# Reading a minibinder interface on NlpE

A tyrosine in a loop, just past the end of a strand, is the landmark of this site on the copper resistance protein NlpE from Reyranella. The sequence used here may be one domain of the protein.

Target sequence: MRAIAKILGGVAPLILSTGAFAQDWTPTKPVWDQADRLTCKETFRYYCKPTGQWQCLSRTGRANFRIDFRRNKVAWDDTAAGWDIKGRAFKAYPLMSPDKPAMSLLLSDGRLFKFLYKAKDQKGPYDLEARLLGYEDPGPEVTDFTCSRS

Starting 69-residue minibinder: DDDNDAAVAVVKYILEPLETKKFDKPQGLLFLWILKEILEDFDFDDKEKKSFMKRAYKVAKRFKKAKKQ

A model of the two together, with the target as the first chain:
């Protein structure tokens, strides 16, 4: 496919290009050992209101969520508010799900930020998928992201 | 250490709200799911994990009595 050849020719030596891109993320190490910062683009946000029936409202995401692993800080671009990283979890081969690495942050407001590796069949200019889970009044909130090194 | 901070956050931001607030069934189930994710990802000592699971089970029984949806 010519798109692969163009990408390889523009960035890295043609001989080594597939190995180099495939090795940007090693699954035996957490992302915070492989990057100092991530910028995560919000793709969806789901509110689920407790109205007697389960209802979920989605809205188009517009804000970036920045993660600084060296400073233990996370923040949305569109607010001054930020949170500390209170915990980091990594298991390359978790006992209950050994085919999916556990790779999460616990934030100082109690939210869980889970990193997901990019699926093999996913395309796009990003390195990782991620999900923020937590409580937001009046109900639970789930936010999906695509993340890249920054 | 990070595990102790995580245990404090689990109690303060997940278990205590589940035990004290009137969540409806979808909210309660989502928070129990978040707790499950944290317990699988982070390394808690055995006593803490047993305590969290016992408290979660108590809450889950309340949501079982509530009809789905």
């Amino acid at each position: 496919m010519r798109a692969i050849a163009k990408i390889l020719g523009g960035v890295a030596p043609l001989i080594l290009s597939t190995g180099a891109f495939a090795q940007d993320w090693t699954p035996t190490k957490p992302v915070w050992d492989q990057a100092d910062r991530l910028t995560c683009k919000e793709t969806f946000r789901y509110y689920c209101k407790p109205t007697g029936q389960w209802q979920c409202l989605s809205r188009t995401g517009r804000a970036n969520f920045r993660i600084d692993f060296r400073r233990n800080k996370v923040a949305w671009d569109d607010t001054a508010a930020g949170w500390d990283i209170k915990g980091r979890a990594f298991k390359a081969y978790p006992l209950m799900s050994p085919d999916k690495p556990a790779m999460s942050l616990l934030l100082s407001d109690g939210r869980l930020f889970k990193f997901l590796y990019k699926a093999k069949d996913q395309k796009g200019p990003y390195d990782l998928e991620a999900r923020l889970l937590g409580y937001e009044d009046p109900g639970p909130e789930v936010t999906d992201f695509t993340c890249s090194r920054s | 250490d990070d595990d102790n901070d995580a245990a404090v956050a689990v109690v303060k931001y997940i278990l205590e709200p589940l035990e004290t607030k009137k969540f409806d069934k979808p909210q309660g189930l989502l928070f129990l799911w978040i707790l499950k994710e944290i317990l699988e990802d982070f390394d808690f000592d055995d006593k803490e994990k047993k305590s969290f699971m016992k408290r979660a089970y108590k809450v889950a029984k309340r949501f079982k009595k509530a009809k789905k949806q």

All structures and effects on binding described here are computed, and none has been measured.

That landmark is the target's Tyr135, which initially meets binder Phe31. The binder's second helix runs past target Pro140, Leu133, Leu112 and Lys114, and the following loop sets Phe42 against the target's strands.

Changes are always in the binder, and each variant is compared with the running best. Apart from binder Gln69, residues numbered 46 or higher belong to the target and the rest to the binder.

## The Tyr135 loop and the strand face

Problem: How does the binder fare with proline 17 to lysine in the first helix and proline 26 to phenylalanine in the second?

Solution: It ranks higher and becomes the running best. Lys17 grazes target Tyr135 and Glu136, while Phe26 has no steady partner. The pose shifts, bringing binder Tyr13 and Ile14 against Tyr135 and Asp3 against Gly87. Proline lacks a backbone amide hydrogen, so replacing it may steady the helices, though neither change is tested alone.

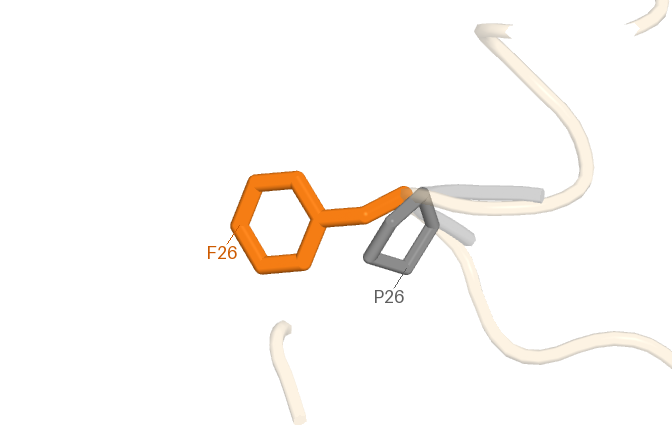
Proline 26 to phenylalanine, with the old binder laid onto the new pose, shows the old side chain in gray and the new in orange, while target residues, blue in close-ups, are too distant to appear. Each close-up shows one of several predicted models, with close polar atoms joined by dashes; the text follows the consensus of the predictions, so the two can differ.

Problem: What follows from phenylalanine 23 to tyrosine, glutamate 37 to aspartate and phenylalanine 42 to asparagine?

Solution: Binding is predicted to be greatly impaired, and the model cannot place the binder reliably. Phe23 had no steady contact, but Glu37 formed a salt bridge with target Lys114, and Phe42 covered Gly87, Arg88, Ala89 and Leu106. A shorter acid may fall short of the lysine, and asparagine offers little nonpolar surface.

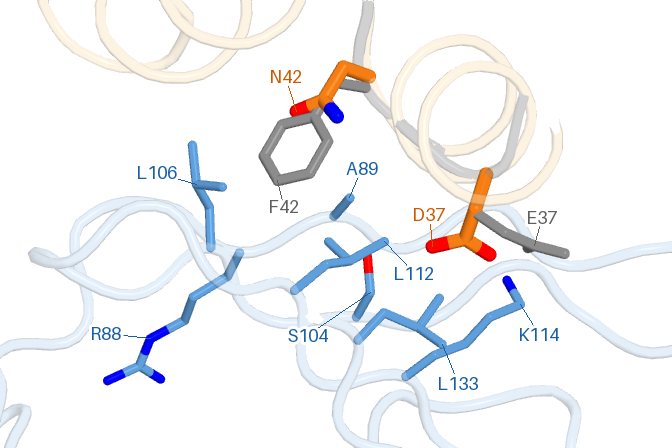
Glutamate 37 to aspartate and phenylalanine 42 to asparagine are laid onto the earlier pose, near target Ala89, Leu106 and Lys114.

Problem: Where do tyrosine 13 to lysine, phenylalanine 23 to glutamine and phenylalanine 31 to tyrosine leave the design?

Solution: It ranks about level, so the running best stays. Lys13 still touches target Tyr135 but loses the hydrogen bond to Glu136. Tyr31 meets Tyr135 and Pro140 as phenylalanine did, and position 23 remains unengaged. Keeping a ring at 31 may explain the tolerance.

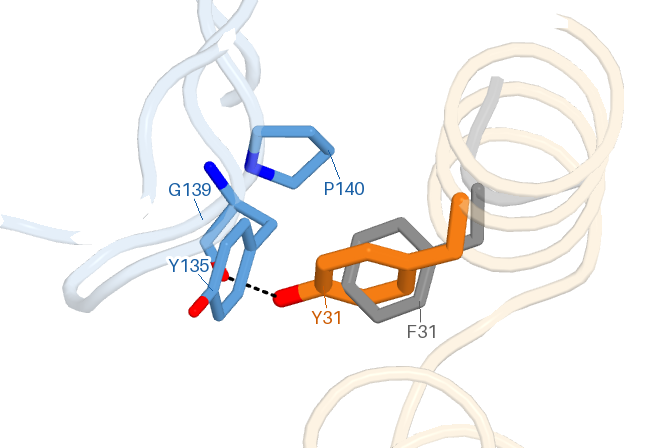
Phenylalanine 31 to tyrosine is shown with target Tyr135, Gly139 and Pro140.

Problem: What happens in the second helix with glutamate 37 to histidine and aspartate 41 to glycine?

Solution: The variant is far less likely to bind, by the model, and has no dependable placement. Both acids paired with target Lys114, and Asp41 also hydrogen-bonded to Ser104. Removing both charges probably leaves the lysine without a partner, and glycine may loosen the helix.

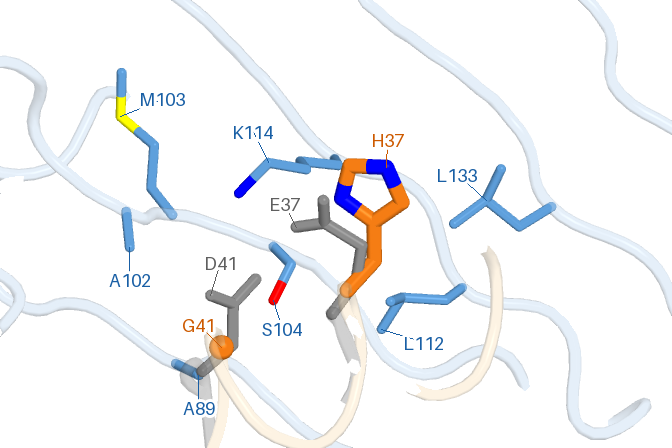
Aspartate 41 to glycine and glutamate 37 to histidine appear with target Ser104, Lys114 and Leu133.

## Between Trp54 and Gly110

Problem: Does glutamine 27 to alanine, early in the second helix, matter?

Solution: The change is computed to be roughly neutral and is not kept. Gln27 had no steady contact, and alanine touches target Trp54 without evident benefit. The glutamine side chain seems dispensable in this design.

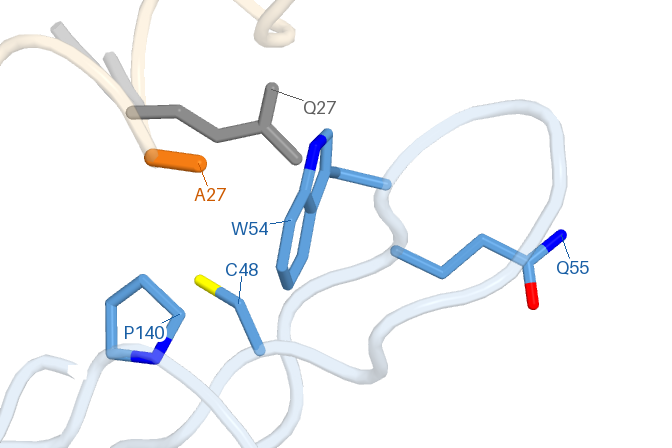
Glutamine 27 to alanine is drawn near target Cys48, Trp54 and Pro140.

Problem: How do aspartate 3 to glutamine, valine 10 to leucine and glutamine 27 to aspartate affect the ranking?

Solution: The variant ranks much lower, and its pose is uncertain. Asp3 lay against target Gly87, and Val10 against Leu106 and Tyr135. Leucine may crowd the valine's space, or the new acid may be unwelcome, but the effects cannot be separated.

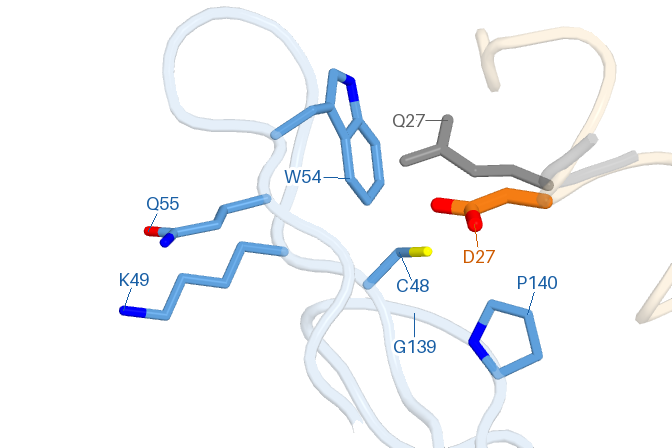
Glutamine 27 to aspartate is shown with target Lys49, Trp54 and Pro140.

Problem: What does isoleucine 14 to glutamine do in the first helix?

Solution: It is predicted to improve binding and is carried forward. Isoleucine only rested against target Tyr135. Glutamine keeps that contact and adds hydrogen bonds to Tyr135 and the Asp109 backbone, suggesting that this spot rewards a polar tip. Binder Asp3 also gains a hydrogen bond to the Arg88 backbone, and Phe26 reaches Pro140.

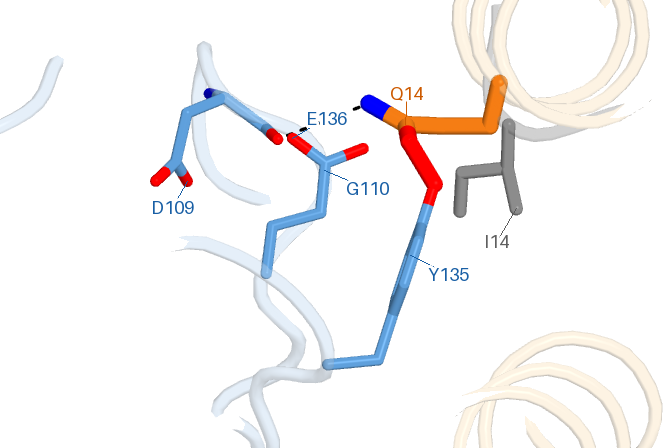
Isoleucine 14 to glutamine, with the old binder laid onto the new pose, appears beside target Asp109, Gly110 and Tyr135.

Problem: What comes of phenylalanine 26 to lysine, leucine 30 to valine and phenylalanine 42 to tyrosine?

Solution: Together they are computed to be strongly unfavorable. Phe26 had settled against target Cys48, Trp54 and Pro140, all of which lysine abandons. Val30 keeps Pro140 but loses Gly134 and Tyr135. Tyr42 adds hydrogen bonds to the Gly87 and Leu106 backbones, yet the lost nonpolar contact, along with Gln14's bond to Tyr135, may count for more.

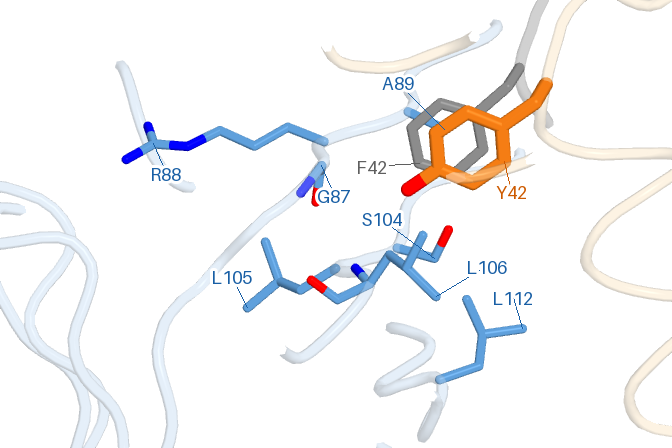
Phenylalanine 42 to tyrosine is drawn with target Gly87, Arg88, Ala89 and Leu106.

Problem: How does the model judge glutamine 14 to leucine, lysine 17 to leucine and glutamine 27 to glutamate?

Solution: Binding looks far less likely, and no trustworthy pose emerges. Leucines can supply neither Gln14's hydrogen bonds nor the salt bridge from Lys17 to target Glu136. Gln27 had by now bonded to the Tyr135 backbone, and an acid there might be repelled by Glu136.

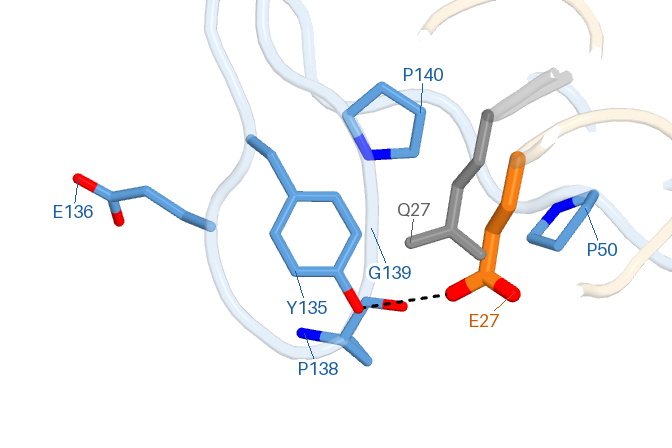
Glutamine 27 to glutamate is shown near target Tyr135, Glu136 and Pro140.

## The surface around Pro140 and Val142

Problem: What is the effect of aspartate 3 to tyrosine with tryptophan 33 to leucine?

Solution: The pair ranks lower. Asp3 touched target Gly87 and bonded to the Arg88 backbone, while Trp33 spread over Arg131, Leu133 and Val142. Neither replacement holds a steady contact, and leucine is probably too small to span the indole's patch.

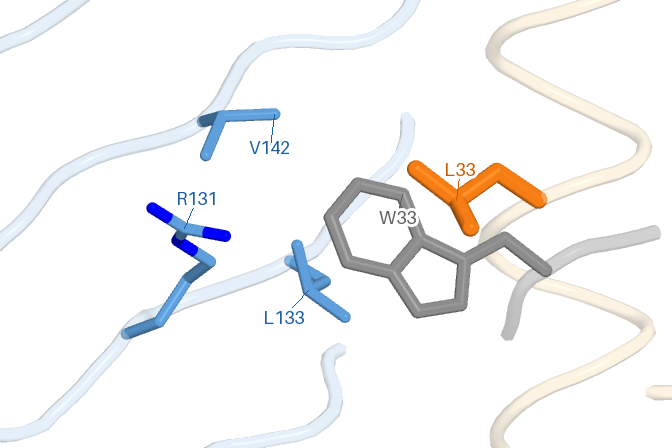
Tryptophan 33 to leucine appears with target Arg131, Leu133 and Val142.

Problem: How do lysine 17 to leucine and phenylalanine 26 to tyrosine perform?

Solution: They are predicted to impair binding. The salt bridge to target Glu136 disappears, and Tyr26 loses the phenylalanine's hold on Cys48, Trp54 and Pro140. A hydroxyl may fit that largely nonpolar patch poorly, though the missing charge could also be responsible.

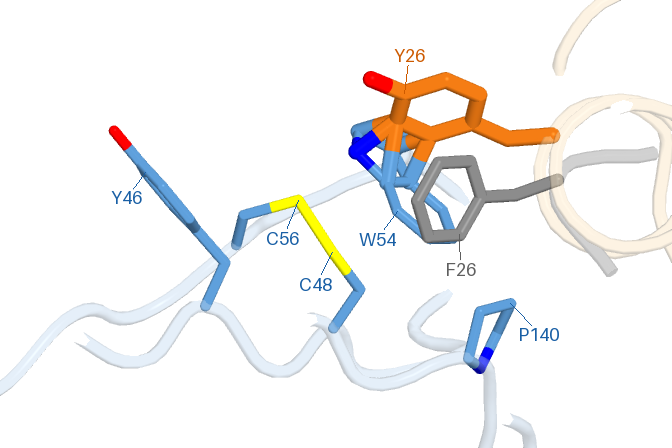
Phenylalanine 26 to tyrosine is drawn with target Cys48, Trp54, Cys56 and Pro140.

Problem: What results from tyrosine 13 to lysine, leucine 30 to tryptophan and isoleucine 34 to asparagine?

Solution: The variant ranks far higher and becomes the running best. Position 13 has no steady contact before or after. Trp30 leaves target Gly134 and Tyr135 to cover Tyr46, Pro140 and Val142. Asn34 stays against Tyr135, trading contact with Leu133 and Gly134 for a hydrogen bond to the Gly110 backbone. Elsewhere, binder Ala7 forms a backbone-to-backbone hydrogen bond with Lys86, Asp24 bonds to Trp54, and Phe26 reaches Cys56. The broad ring and the polar amide plausibly both help.

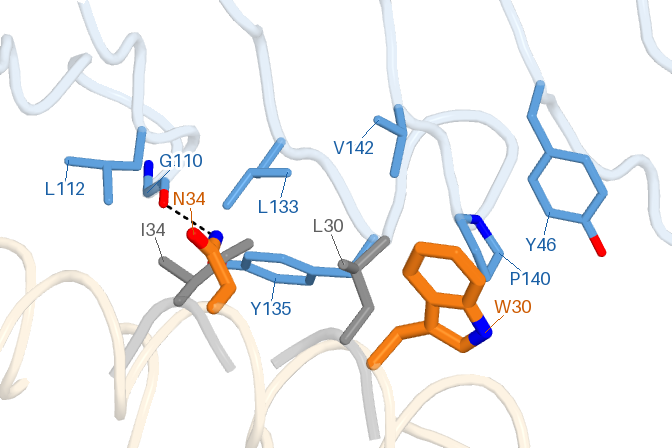
Leucine 30 to tryptophan and isoleucine 34 to asparagine are shown with target Tyr46, Gly110, Tyr135, Pro140 and Val142.

## From Lys86 across to Trp54

Problem: What does alanine 6 to valine, in the first helix, do?

Solution: This change alone is computed to be highly unfavorable. Valine still touches target Lys86, but binder Ala7 loses its backbone bond to that residue and Val10 loses contact with it. The branched side chain probably holds the helix too far away.

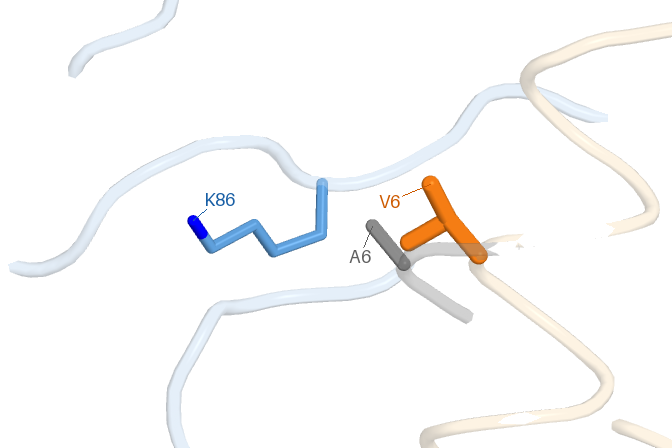
Alanine 6 to valine appears beside target Lys86.

Problem: Where does a variant with phenylalanine 26 to asparagine and glutamine 69 to asparagine rank?

Solution: It ranks far lower. Asn26 only brushes target Pro140, giving up Cys48, Trp54 and Cys56, and Ala7's backbone bond also goes. Binder position 69 has no steady contact either way, so the missing ring is the likelier cause.

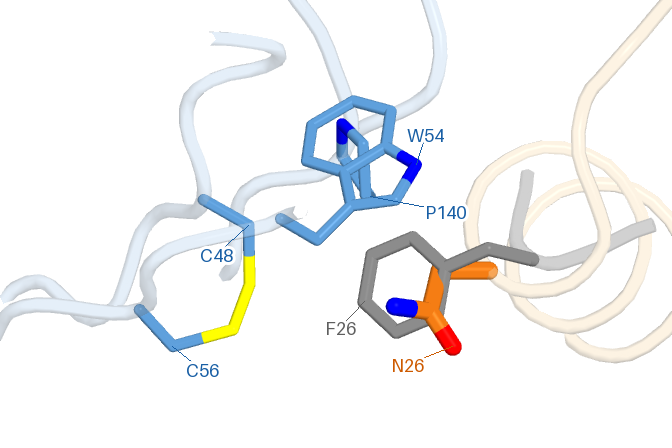
Phenylalanine 26 to asparagine is drawn with target Cys48, Trp54, Cys56 and Pro140.

Problem: How does the binder respond to aspartate 24 to serine and tryptophan 30 to leucine?

Solution: It is less likely to bind, by the model. Ser24 loses the hydrogen bond to target Trp54. Leu30 touches Pro140, Glu141 and Val142 but misses Tyr46. Both replacements may simply lack reach, and a new salt bridge from binder Lys21 to Glu136 does not compensate.

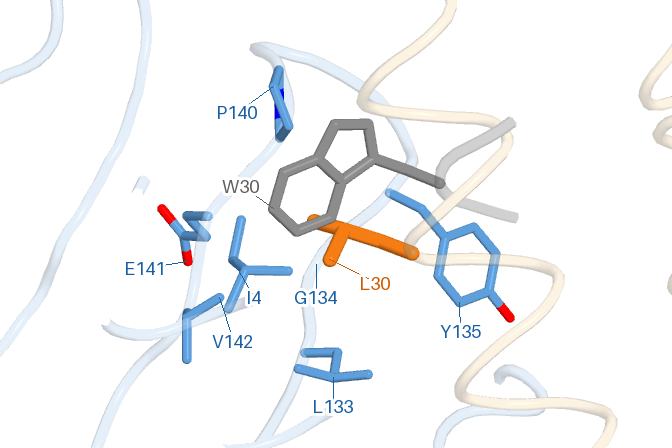
Tryptophan 30 to leucine is shown near target Pro140, Glu141 and Val142.

Problem: What happens now with glutamine 14 to isoleucine?

Solution: The reversal is predicted to impair binding. Isoleucine keeps contact with target Gly110 but cannot hydrogen-bond to Tyr135, and binder Ala7 and Phe23 lose contacts too. Tested alone in both directions, glutamine comes out ahead, probably because of its amide.

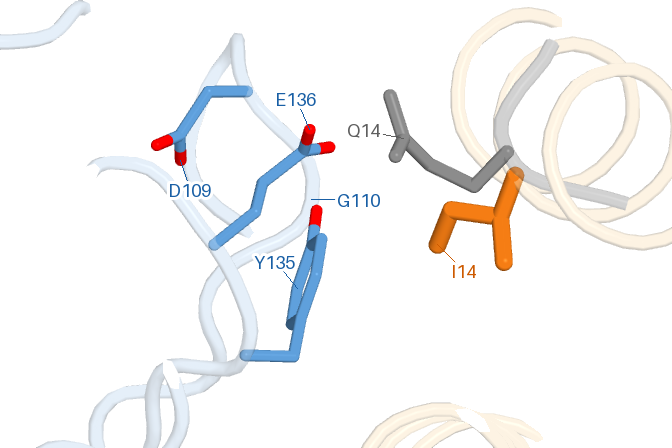
Glutamine 14 to isoleucine appears with target Asp109, Gly110 and Tyr135.

Problem: What follows from phenylalanine 23 to leucine with phenylalanine 26 to asparagine?

Solution: The combination is computed to be very unfavorable. Phe23 lies against target Tyr135 and Glu136 in the running best, and leucine reaches neither. Asn26 retains Trp54 and Pro140 but loses both cysteines. Again, a small polar group seems a poor substitute for the ring at 26.

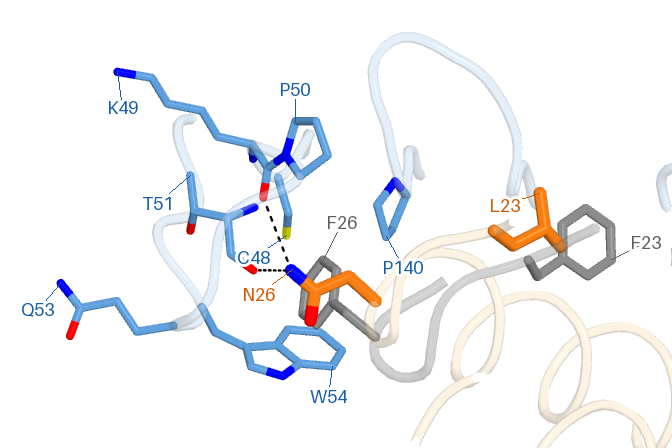
Phenylalanine 26 to asparagine and phenylalanine 23 to leucine are drawn near target Cys48, Pro50, Trp54 and Pro140.

Problem: How do glutamine 27 to tyrosine and aspartate 41 to glutamate fare?

Solution: They rank much lower. Tyr27 leaves target Trp54 and hydrogen-bonds along the backbone of Tyr135, Glu136 and Asp137. Glu41 keeps the Ser104 bond and Lys114 salt bridge but fits less snugly, losing Ala102. The new bonds do not explain the drop, which may reflect binder Phe23 losing its contacts and Asp24 its bond to Trp54.

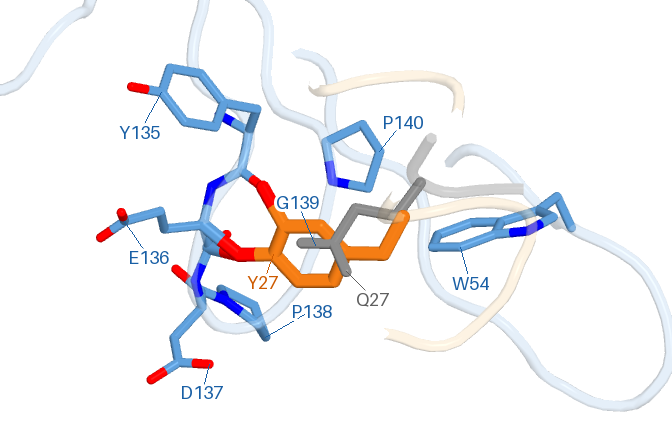
Glutamine 27 to tyrosine is shown with target Trp54, Tyr135, Glu136 and Asp137.

## What the site asks of a binder

The overall best carries Lys13, Gln14, Lys17, Phe26, Trp30 and Asn34. It ranks far above the start, with a confidently predicted interface.

Final sequence: DDDNDAAVAVVKKQLEKLETKKFDKFQGLWFLWNLKEILEDFDFDDKEKKSFMKRAYKVAKRFKKAKKQ

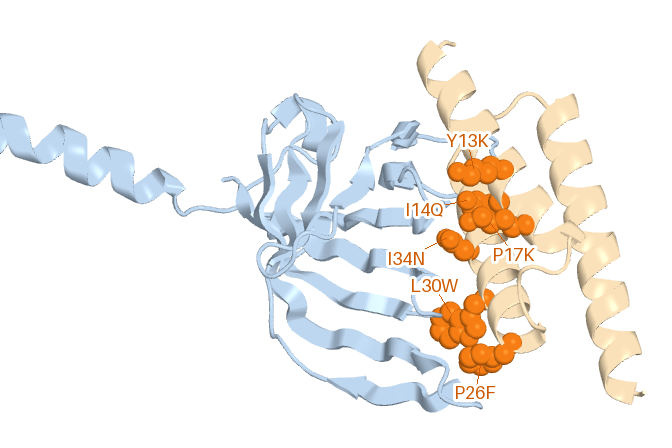
The final complex shows the target in pale blue, the binder in pale orange and the side chains that differ from the start as orange spheres.

The predictions favor aromatic rings on the target's nonpolar patches: Phe26 against Trp54, the cysteines and Pro140, Trp30 over Tyr46 and Val142, and Phe42 on Ala89 and Leu106. Around target Tyr135 and Gly110, they favor hydrogen-bonding amides at binder positions 14 and 34, with rings at 23 and 31 alongside. They also favor complementary charges, with Lys17 facing target Glu136, and Glu37 and Asp41 facing Lys114.

The clearest things to avoid, by the model, are extra bulk at binder position 6, where alanine lets the helix approach target Lys86, and an aliphatic side chain at 14. Polar replacements at 26, acids or tyrosine at 27, smaller residues at 30 or 33, and loss of the acids at 37 and 41 also look risky, though each is tested only alongside other changes.